# Fitting antibody loops to an XRE family regulator

How can an antibody cover exposed hydrophobic side chains while satisfying the charges and backbone groups around them? That is the problem posed by a site of helices and loops on an XRE family transcriptional regulator from Corynebacterium.

Target sequence: MTNATHLAGVIPAWEVRHRIQRAREVAGLRQPQLAEAIGVSRATLANVEQGVREPRRGELIAIAFATGVDLQWLETGNAPAGNDPEGGVMVGHQGLEPRTR

Starting antibody Fv: VH: EVQLVESGGGLVQPGGSLRLSCAASGFTVSLYPMNWVRQAPGKGLEWVGEIRHIANKSTTHYAESVKGRFTISRDDSKNSLYLQMNSLKTEDTAVYYCAREVYGYAPDVGGKNLLGPWGQGTTVTVSS VL: DIVMTQTPLSLSVTPGQPASISCKSSQSLLHRYGLTLLNWVLQKPGQSPQRLIYEVSKRDSGVPDRFSGSGSGTDFTLKISRVEAEDVGVYYCMQRLGPTTFGQGTKLEIK

Folding the sequences together gives this model.
């Protein structure tokens, strides 16, 4: 351990539950609204956000579409390939915007 | 139960304007992408345009044939979708449907990427 | 725009016999999230369109299992294993990857 690493403090990992909550907040949605948009109960979404239950991939895909946040970042915490300057949070205009070509 | 009811169709002269409404029940219209699709007499389905989910800033997109003449909007307080049609042409004669889009996990269908349900349609006739 | 091409445009089938409808897209319909955004829609005579198949092969709620979808990339097929009188109507493939486009429609009639 170097002095810089030792003195830098702990950087908490983003767990998938934290990334889901952040995606919802970036989208400006409350839990009942996101739950409606993705077709689950509010309680189901709350359990996922609290870490009571692991999200299914289908739920993550639905969250990505509903919030505009990138699925790879939701799944892994890592930015998509190709240097995302937003640090893994996509601008909402880029969700399902197929019109770029 | 999810329902969509279109209204506002009628007879109009070329160059005229008309506003169509789509009243939604059983779901919150601003939380789903919404679409207008039309069908000319004896013809197939033609997409007219869409308005995206509010989280995507409710951006709108239009078919080239209507761009600049048609405007899609939503009134969340009335849970309704609108199609403002200006500079109407005889080619715009059609039955106009609104349709809900789902890109998500839906327990009742178990899937994603659905266009439907559809309303029953409202007829627009553009003739001199 | 993504062009959707259906064949045949008209199909006349004896009840109880199979039917097959082809749909080709001008580009792959695979979304980067791993979904293939191809749907089938049925419009029965005098009715609004209704959902039939989503994501290539998944039947919507209430759709009989005699309907099946298949394909990948740019080539897709809808099959009806045994056509019944209630299956009459126009079948459209449609894509959701880009701005929505429909195939021309395939009119299914009973012979």
């Amino acid at each position: 351990m170097t002095n810089a690493t030792h003195l830098a403090g702990v950087i908490p990992a983003w767990e998938v539950r934290h990334r889901i909550q952040r995606a919802r907040e970036v989208a400006g949605l409350r839990q009942p609204q996101l739950a409606e948009a993705i077709g689950v109960s509010r309680a189901t979404l709350a359990n996922v956000e609290q870490g009571v239950r692991e999200p299914r991939r289908g739920e993550l895909i639905a969250i990505a579409f509903a919030t505009g946040v990138d699925l790879q970042w939701l799944e892994t915490g890592n930015a998509p390939a190709g240097n995302d300057p937003e640090g893994g949070v996509m601008v909402g205009h880029q969700g399902l915007e197929p019109r770029t070509r | 139960e999810v329902q969509l009811v279109e209204s506002g169709g009628g007879l109009v002269q070329p160059g005229g304007s008309l506003r169509l409404s789509c009243a939604a029940s059983g779901f919150t219209v601003s939380l789903y992408p919404m679409n207008w699709v039309r069908q000319a007499p004896g013809k197939g389905l033609e997409w007219v345009g869409e308005i995206r989910h509010i989280a995507n800033k409710s951006t709108t997109h239009y078919a080239e044939s209507v761009k600049g003449r048609f405007t899609i909007s939503r009134d969340d307080s009335k849970n309704s979708l609108y199609l403002q049609m200006n500079s109407l042409k005889t080619e715009d004669t059609a039955v106009y449907y609104c349709a809900r889009e789902v890109y998500g996990y839906a327990p009742d269908v178990g899937g994603k990427n659905l266009l439907g349900p559809w309303g029953q349609g409202t007829t627009v006739t553009v003739s001199s | 725009d993504i062009v959707m091409t259906q064949t045949p445009l008209s199909l006349s089938v004896t009840p109880g016999q199979p039917a097959s409808i082809s749909c080709k897209s001008s580009q792959s319909l695979l979304h980067r999230y791993g979904l293939t955004l191809l749907n089938w829609v049925l419009q029965k005579p005098g009715q609004s369109p209704q959902r039939l198949i989503y994501e290539v092969s998944k039947r919507d709620s209430g759709v009989p299992d005699r309907f099946s979808g298949s394909g990948s990339g740019t080539d897709f097929t809808l099959k009806i294993s045994r056509v019944e009188a209630e299956d009459v109507g126009v079948y459209y493939c449609m894509q959701r990857l880009g701005p929505t486009t429909f195939g021309q429609g395939t009119k299914l009639e009973i012979k």

Binder residues are marked HC (heavy chain) or LC (light chain) and numbered sequentially along each chain; unmarked residues belong to the target. All structures and binding changes here are computed, and none has been checked by measurement. Each variant is built on and compared with the working design, the best so far.

## HC His53Asn and LC Arg96Ile

HC His53 in CDR-H2 grazes Ala66, while LC Arg96 in CDR-L3 has no lasting contact. What is the predicted outcome of substituting asparagine and isoleucine?

An improvement, and both mutations are carried forward. HC Asn53 brushes Phe65 and Ala66, and LC Ile96 brushes Arg101. The pose shifts, giving HC Arg52 a salt bridge to Glu97 while HC Tyr32 leaves Glu36. Neither mutation can be credited alone.

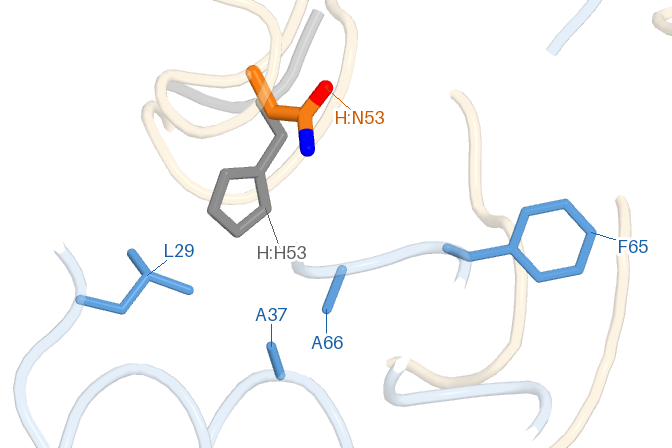
HC His53Asn, with the old side chain gray, the new one orange, and target residues including Phe65 and Ala66 blue. Only one of the repeated predictions is pictured each time, with dashes for its possible hydrogen bonds; the description keeps to bonds found in a majority of the models.

## HC Ala55Leu and LC Leu35Glu

HC Ala55 in CDR-H2 rests against Thr67, and LC Leu35 in CDR-L1 against Phe65. Would this variant bind more weakly than the working design, or more strongly?

Far more weakly, by prediction. No reliable pose emerges. Crowding near Thr67 or a charge beside the Phe65 ring could be responsible.

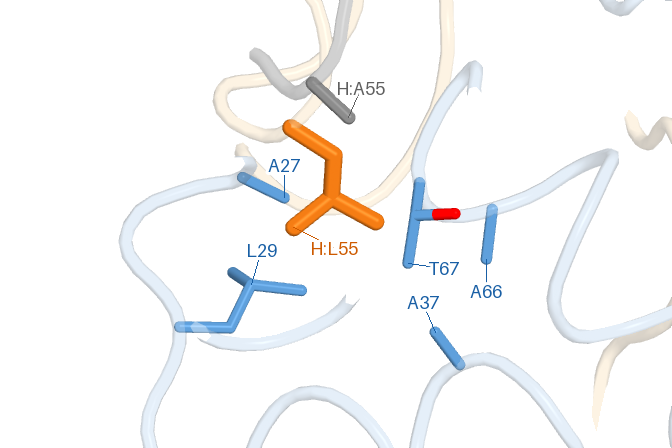
HC Ala55Leu with target Ala27, Leu29, Ala66 and Thr67.

## HC Thr59Asn and LC Tyr33Glu

HC Thr59 hydrogen-bonds to Glu97. LC Tyr33 lies against Ala64, Phe65 and Leu71 and hydrogen-bonds to the Leu71 backbone. Can you tell whether this variant binds more tightly or more loosely?

Much more loosely, the prediction says, with no dependable pose. Trading an aromatic ring for a carboxylate in a hydrophobic patch is the likelier cause, though HC Thr59Asn may contribute.

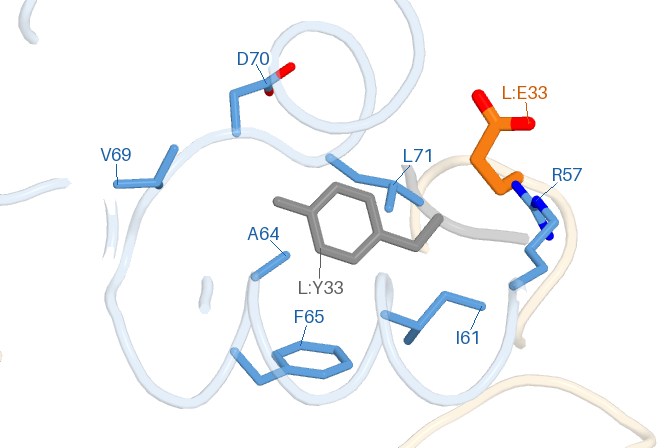
LC Tyr33Glu laid onto the earlier design's pose, with target Ala64, Phe65 and Leu71.

## HC Ala55Leu

The methyl group of HC Ala55 meets Thr67. What is the outcome of introducing leucine alone?

A large predicted reduction, again without a settled pose. This mutation is damaging by itself, probably because a branched side chain lacks room. The separate cost of LC Leu35Glu remains unknown.

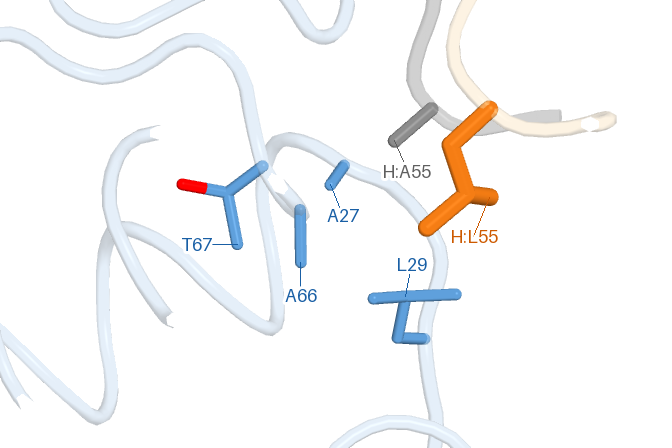
HC Ala55Leu beside target Ala27, Leu29, Ala66 and Thr67.

## HC Glu101Gln

HC Glu101 in CDR-H3 forms a salt bridge with the target's Arg101. Would a neutral amide make binding weaker or stronger?

Much stronger, as computed, and the mutation joins the working design. HC Gln101 holds no steady contact, but the pose shifts and HC Tyr32 returns to Glu36, bonding to its backbone and also meeting Ala37. Releasing the salt bridge may let the antibody seat better.

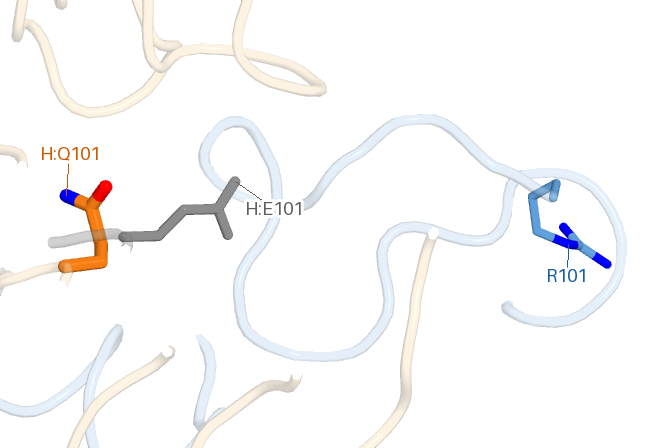
HC Glu101Gln with target Arg101.

## HC Asn56Leu and LC Leu35Phe

HC Asn56 hydrogen-bonds to the Phe65 backbone, and LC Leu35 touches Ile61 and Phe65. Does this variant hold the target more tightly or more loosely?

More loosely, by prediction. HC Leu56 meets Gln94, LC Phe35 keeps the same partners, and a shifted pose separates HC Tyr32 from Glu36 and Ala37. The lost backbone bond, the bulkier ring or both may be to blame.

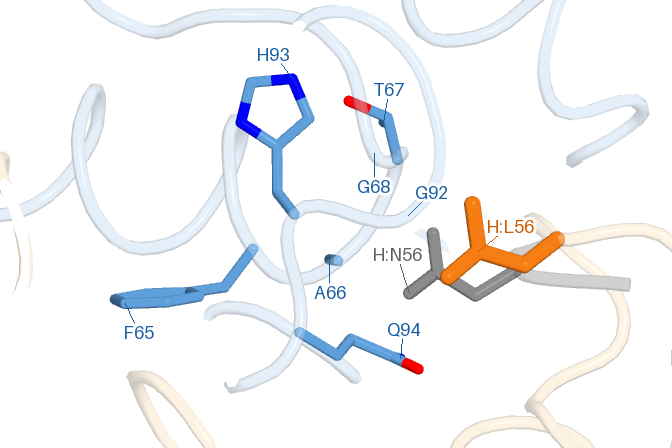
HC Asn56Leu with target Phe65, Thr67 and Gln94.

## HC Leu31Ile and HC Gly104Lys

HC Leu31 in CDR-H1 leans on Gln33 and Glu36, while HC Gly104 in CDR-H3 skims Ile38 and Ala62. What do these mutations do to binding?

They are predicted to reduce it. HC Ile31 adds Ala37, and HC Lys104 reaches Ile38, Gly39 and the Glu36 backbone, while LC Tyr33 loses Ile61. The added contacts do not explain the decline; partly burying lysine's charge might.

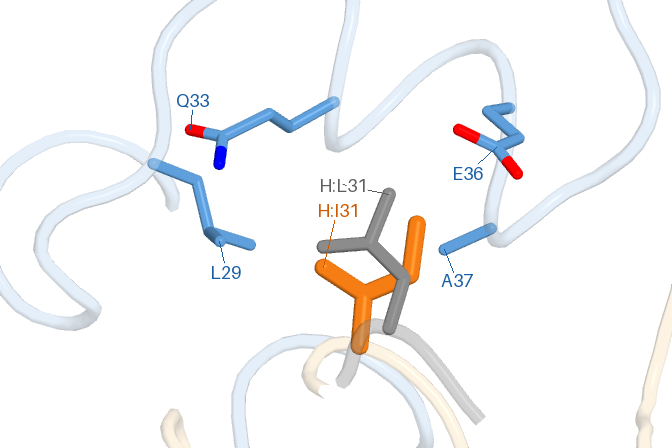
HC Leu31Ile with target Gln33, Glu36 and Ala37.

## HC Asn113Ile

HC Asn113 in CDR-H3 only just reaches Phe65. Would isoleucine weaken or strengthen binding?

Probably neither; the predictions are roughly equal, so the working design stands. HC Ile113 settles against Phe65, but the pose shifts and LC Tyr33 loses Ile61, perhaps offsetting the gain.

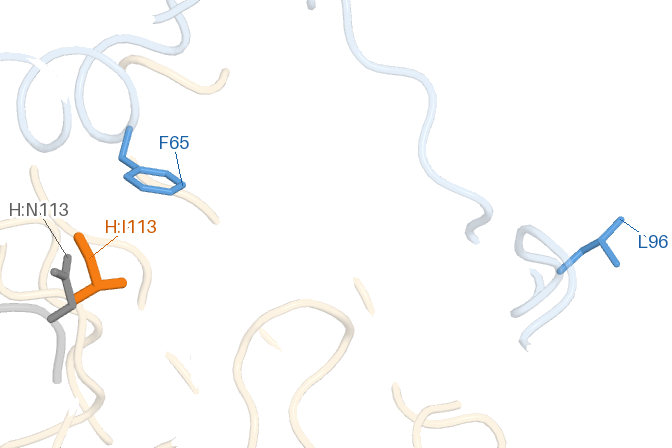
HC Asn113Ile with target Phe65 and Leu96.

## HC Leu31His and LC Tyr33Ile

HC Leu31 touches Gln33 and Glu36. LC Tyr33 covers Ile61, Ala64, Phe65 and Leu71, with hydrogen bonds to Arg57 and Leu71. Would you expect tighter or looser binding from this pair?

Far looser binding is predicted, with no trustworthy pose. Isoleucine is hydrophobic but lacks tyrosine's ring and hydroxyl, which may matter, although the histidine's share is unknown.

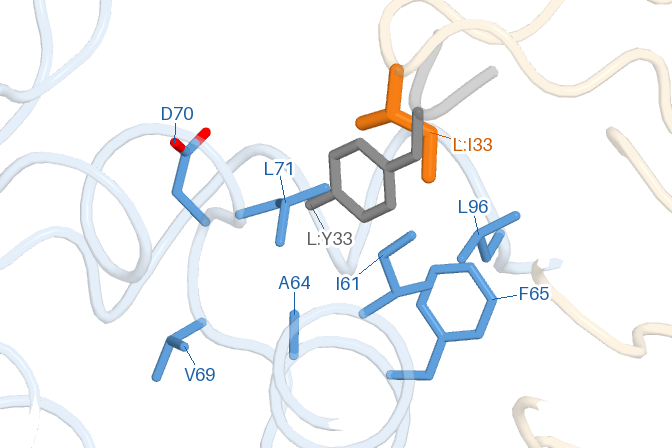
LC Tyr33Ile with target Ile61, Ala64, Phe65 and Leu71.

## LC Arg32Asn and LC Leu37Met

In CDR-L1, LC Arg32 forms a salt bridge with Asp70, and LC Leu37 has no regular partner. What is the outcome of mutating both?

No meaningful predicted shift in binding. The pose moves, the bridge disappears and LC Met37 reaches Phe65. Either the bridge is worth little or the new packing compensates.

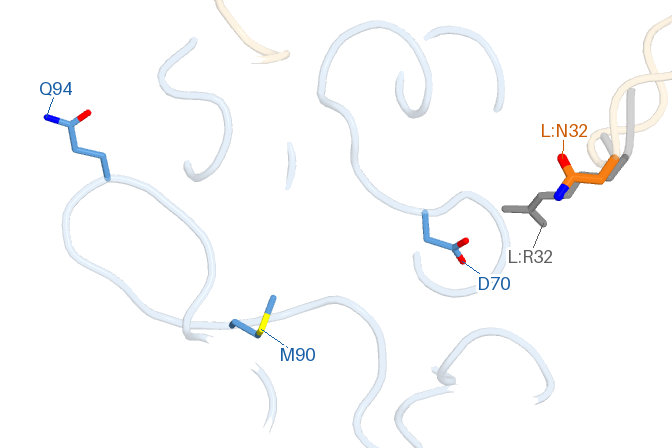
LC Arg32Asn with target Asp70, Met90 and Gln94.

## HC Asn56Arg and HC Tyr103Phe

HC Asn56 bonds to the Phe65 backbone, and HC Tyr103 in CDR-H3 lies against the same residue. Would this variant bind more weakly or more strongly?

About equally, as modelled. HC Arg56 preserves the hydrogen bond, and HC Phe103 touches Phe65 and Leu96. Each replacement seems to retain the useful chemistry: a donor and an aromatic ring.

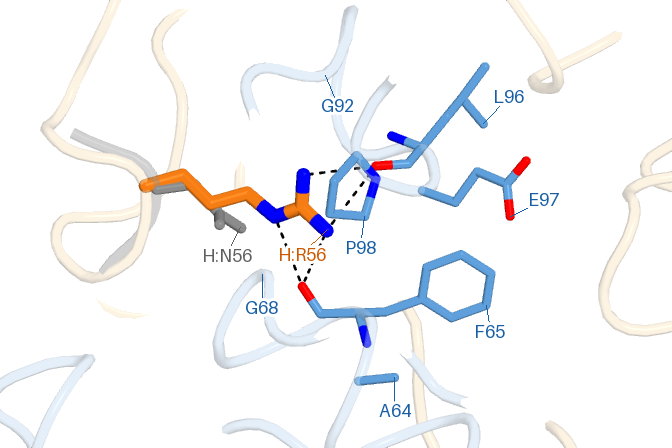
HC Asn56Arg with target Ala64, Phe65 and Gly68.

## HC Ala106Ser

HC Ala106 in CDR-H3 makes no persistent contact. Does serine tighten or loosen binding?

Neither; predicted binding is about the same. HC Ser106 also stays clear of the target, so its hydroxyl presumably adds nothing.

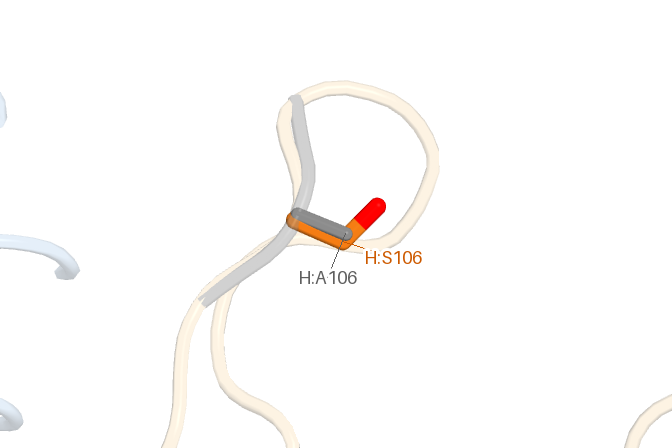
HC Ala106Ser, with no target residue near enough to draw.

## LC Leu35Tyr

LC Leu35 sits against Ile61 and Phe65 on a target helix. What is the outcome of placing tyrosine there?

A large predicted reduction. LC Tyr35 touches the same residues, but HC Tyr32 loses Glu36 and Ala37, as in the variant containing LC Leu35Phe. A bulky ring here may disturb the fit across the interface.

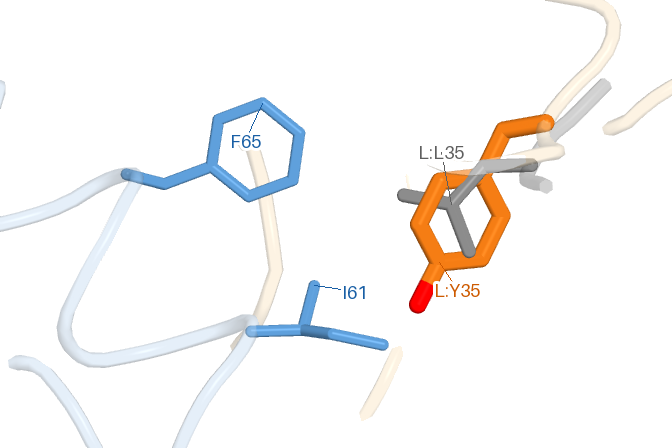
LC Leu35Tyr with target Ile61 and Phe65.

## LC Arg32Lys

LC Arg32 pairs with Asp70. Would lysine give weaker or stronger binding?

Probably neither, by prediction. LC Lys32 merely grazes Asp70. Together with the asparagine variant, this suggests that the salt bridge contributes little.

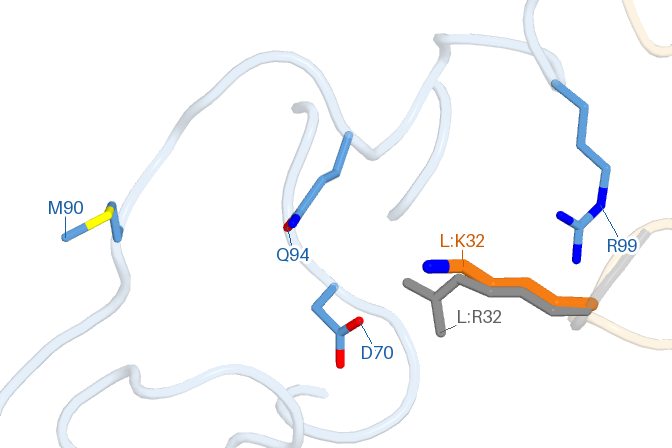
LC Arg32Lys with target Asp70, Met90, Gln94 and Arg99.

## HC Gly111Ser and HC Asn113Ile

In CDR-H3, HC Gly111 has no stable contact and HC Asn113 brushes Phe65. Can you say whether this variant binds more tightly or more loosely?

More tightly, as computed, and both mutations are kept. HC Ser111 lightly touches Gly58 and Ile61, HC Ile113 presses on Phe65, and HC Tyr103 gains Ala66. Since isoleucine alone changes little, serine appears to matter, by itself or in combination, perhaps by steadying the loop.

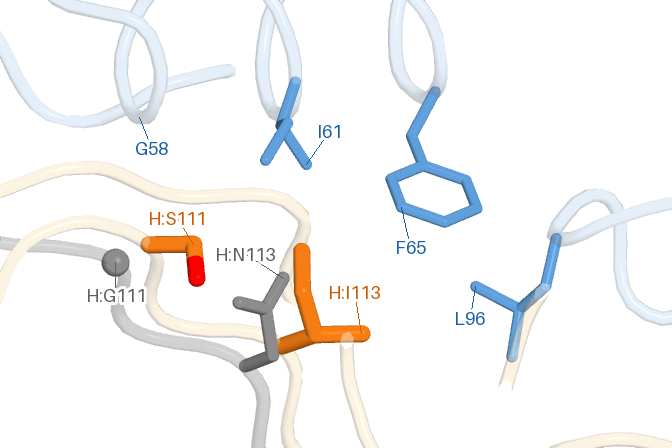
HC Gly111Ser and HC Asn113Ile with target Gly58, Ile61, Phe65 and Leu96.

## HC Tyr103Phe and LC Ile96Leu

HC Tyr103 rests on Phe65 and Ala66, while LC Ile96 now has no consistent contact. What is the outcome of these mutations?

No meaningful predicted change, so neither is kept. HC Phe103 retains both partners and LC Leu96 finds none. Again, the ring's hydroxyl looks dispensable.

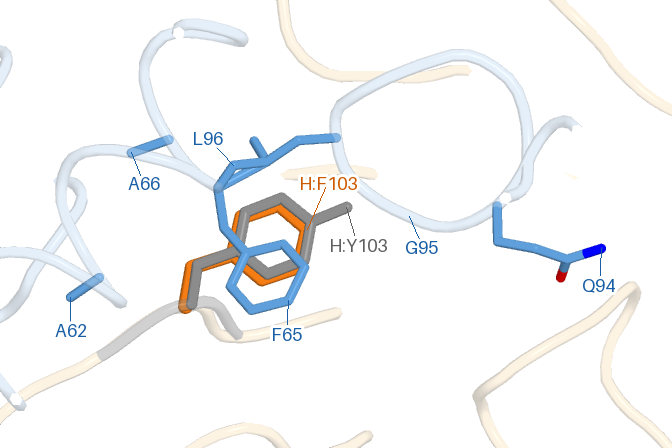
HC Tyr103Phe with target Ala62, Phe65, Ala66 and Leu96.

## What this target wants from a binder

The best design carries HC His53Asn, HC Glu101Gln, HC Gly111Ser, HC Asn113Ile and LC Arg96Ile. It is predicted to bind far better than the start, with a confidently modelled interface.

Its sequence: VH: EVQLVESGGGLVQPGGSLRLSCAASGFTVSLYPMNWVRQAPGKGLEWVGEIRNIANKSTTHYAESVKGRFTISRDDSKNSLYLQMNSLKTEDTAVYYCARQVYGYAPDVGSKILLGPWGQGTTVTVSS VL: DIVMTQTPLSLSVTPGQPASISCKSSQSLLHRYGLTLLNWVLQKPGQSPQRLIYEVSKRDSGVPDRFSGSGSGTDFTLKISRVEAEDVGVYYCMQILGPTTFGQGTKLEIK

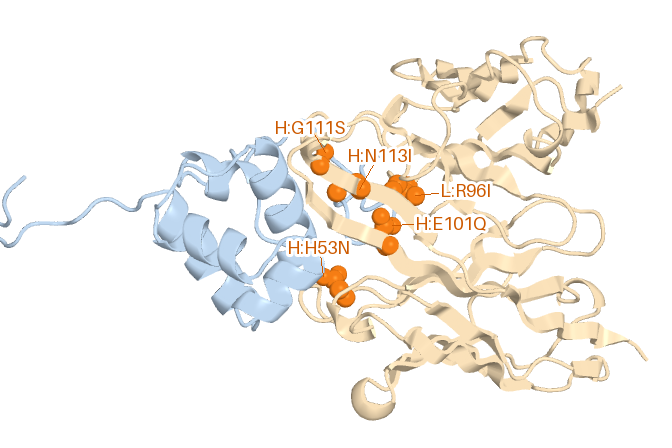
The final complex, with the target pale blue, the binder pale orange, and side chains that differ from the start as orange spheres.

The predictions favor closely fitted hydrophobic cover around Ile61 and Phe65: tyrosine at LC 33, leucine at LC 35, an aromatic ring at HC 103, and isoleucine at HC 113 accompanied by serine at HC 111. LC His31 adds to this cover. HC Asn53 and a donor at HC 56 satisfy the backbone at Ala66 and Phe65.

On the other flank, HC Thr28, HC Leu31 and HC Tyr32 grip Glu36, while HC Tyr105 pairs backbone to backbone with Ile38. Salt bridges appear less valuable: the one to Asp70 seems optional, and glutamine is preferred to glutamate at HC 101.

The predictions disfavor extra bulk at HC 55 and LC 35. Less certainly, because the evidence comes from paired mutations, they also disfavor replacing LC Tyr33, removing the donor at HC 56 or putting lysine at HC 104.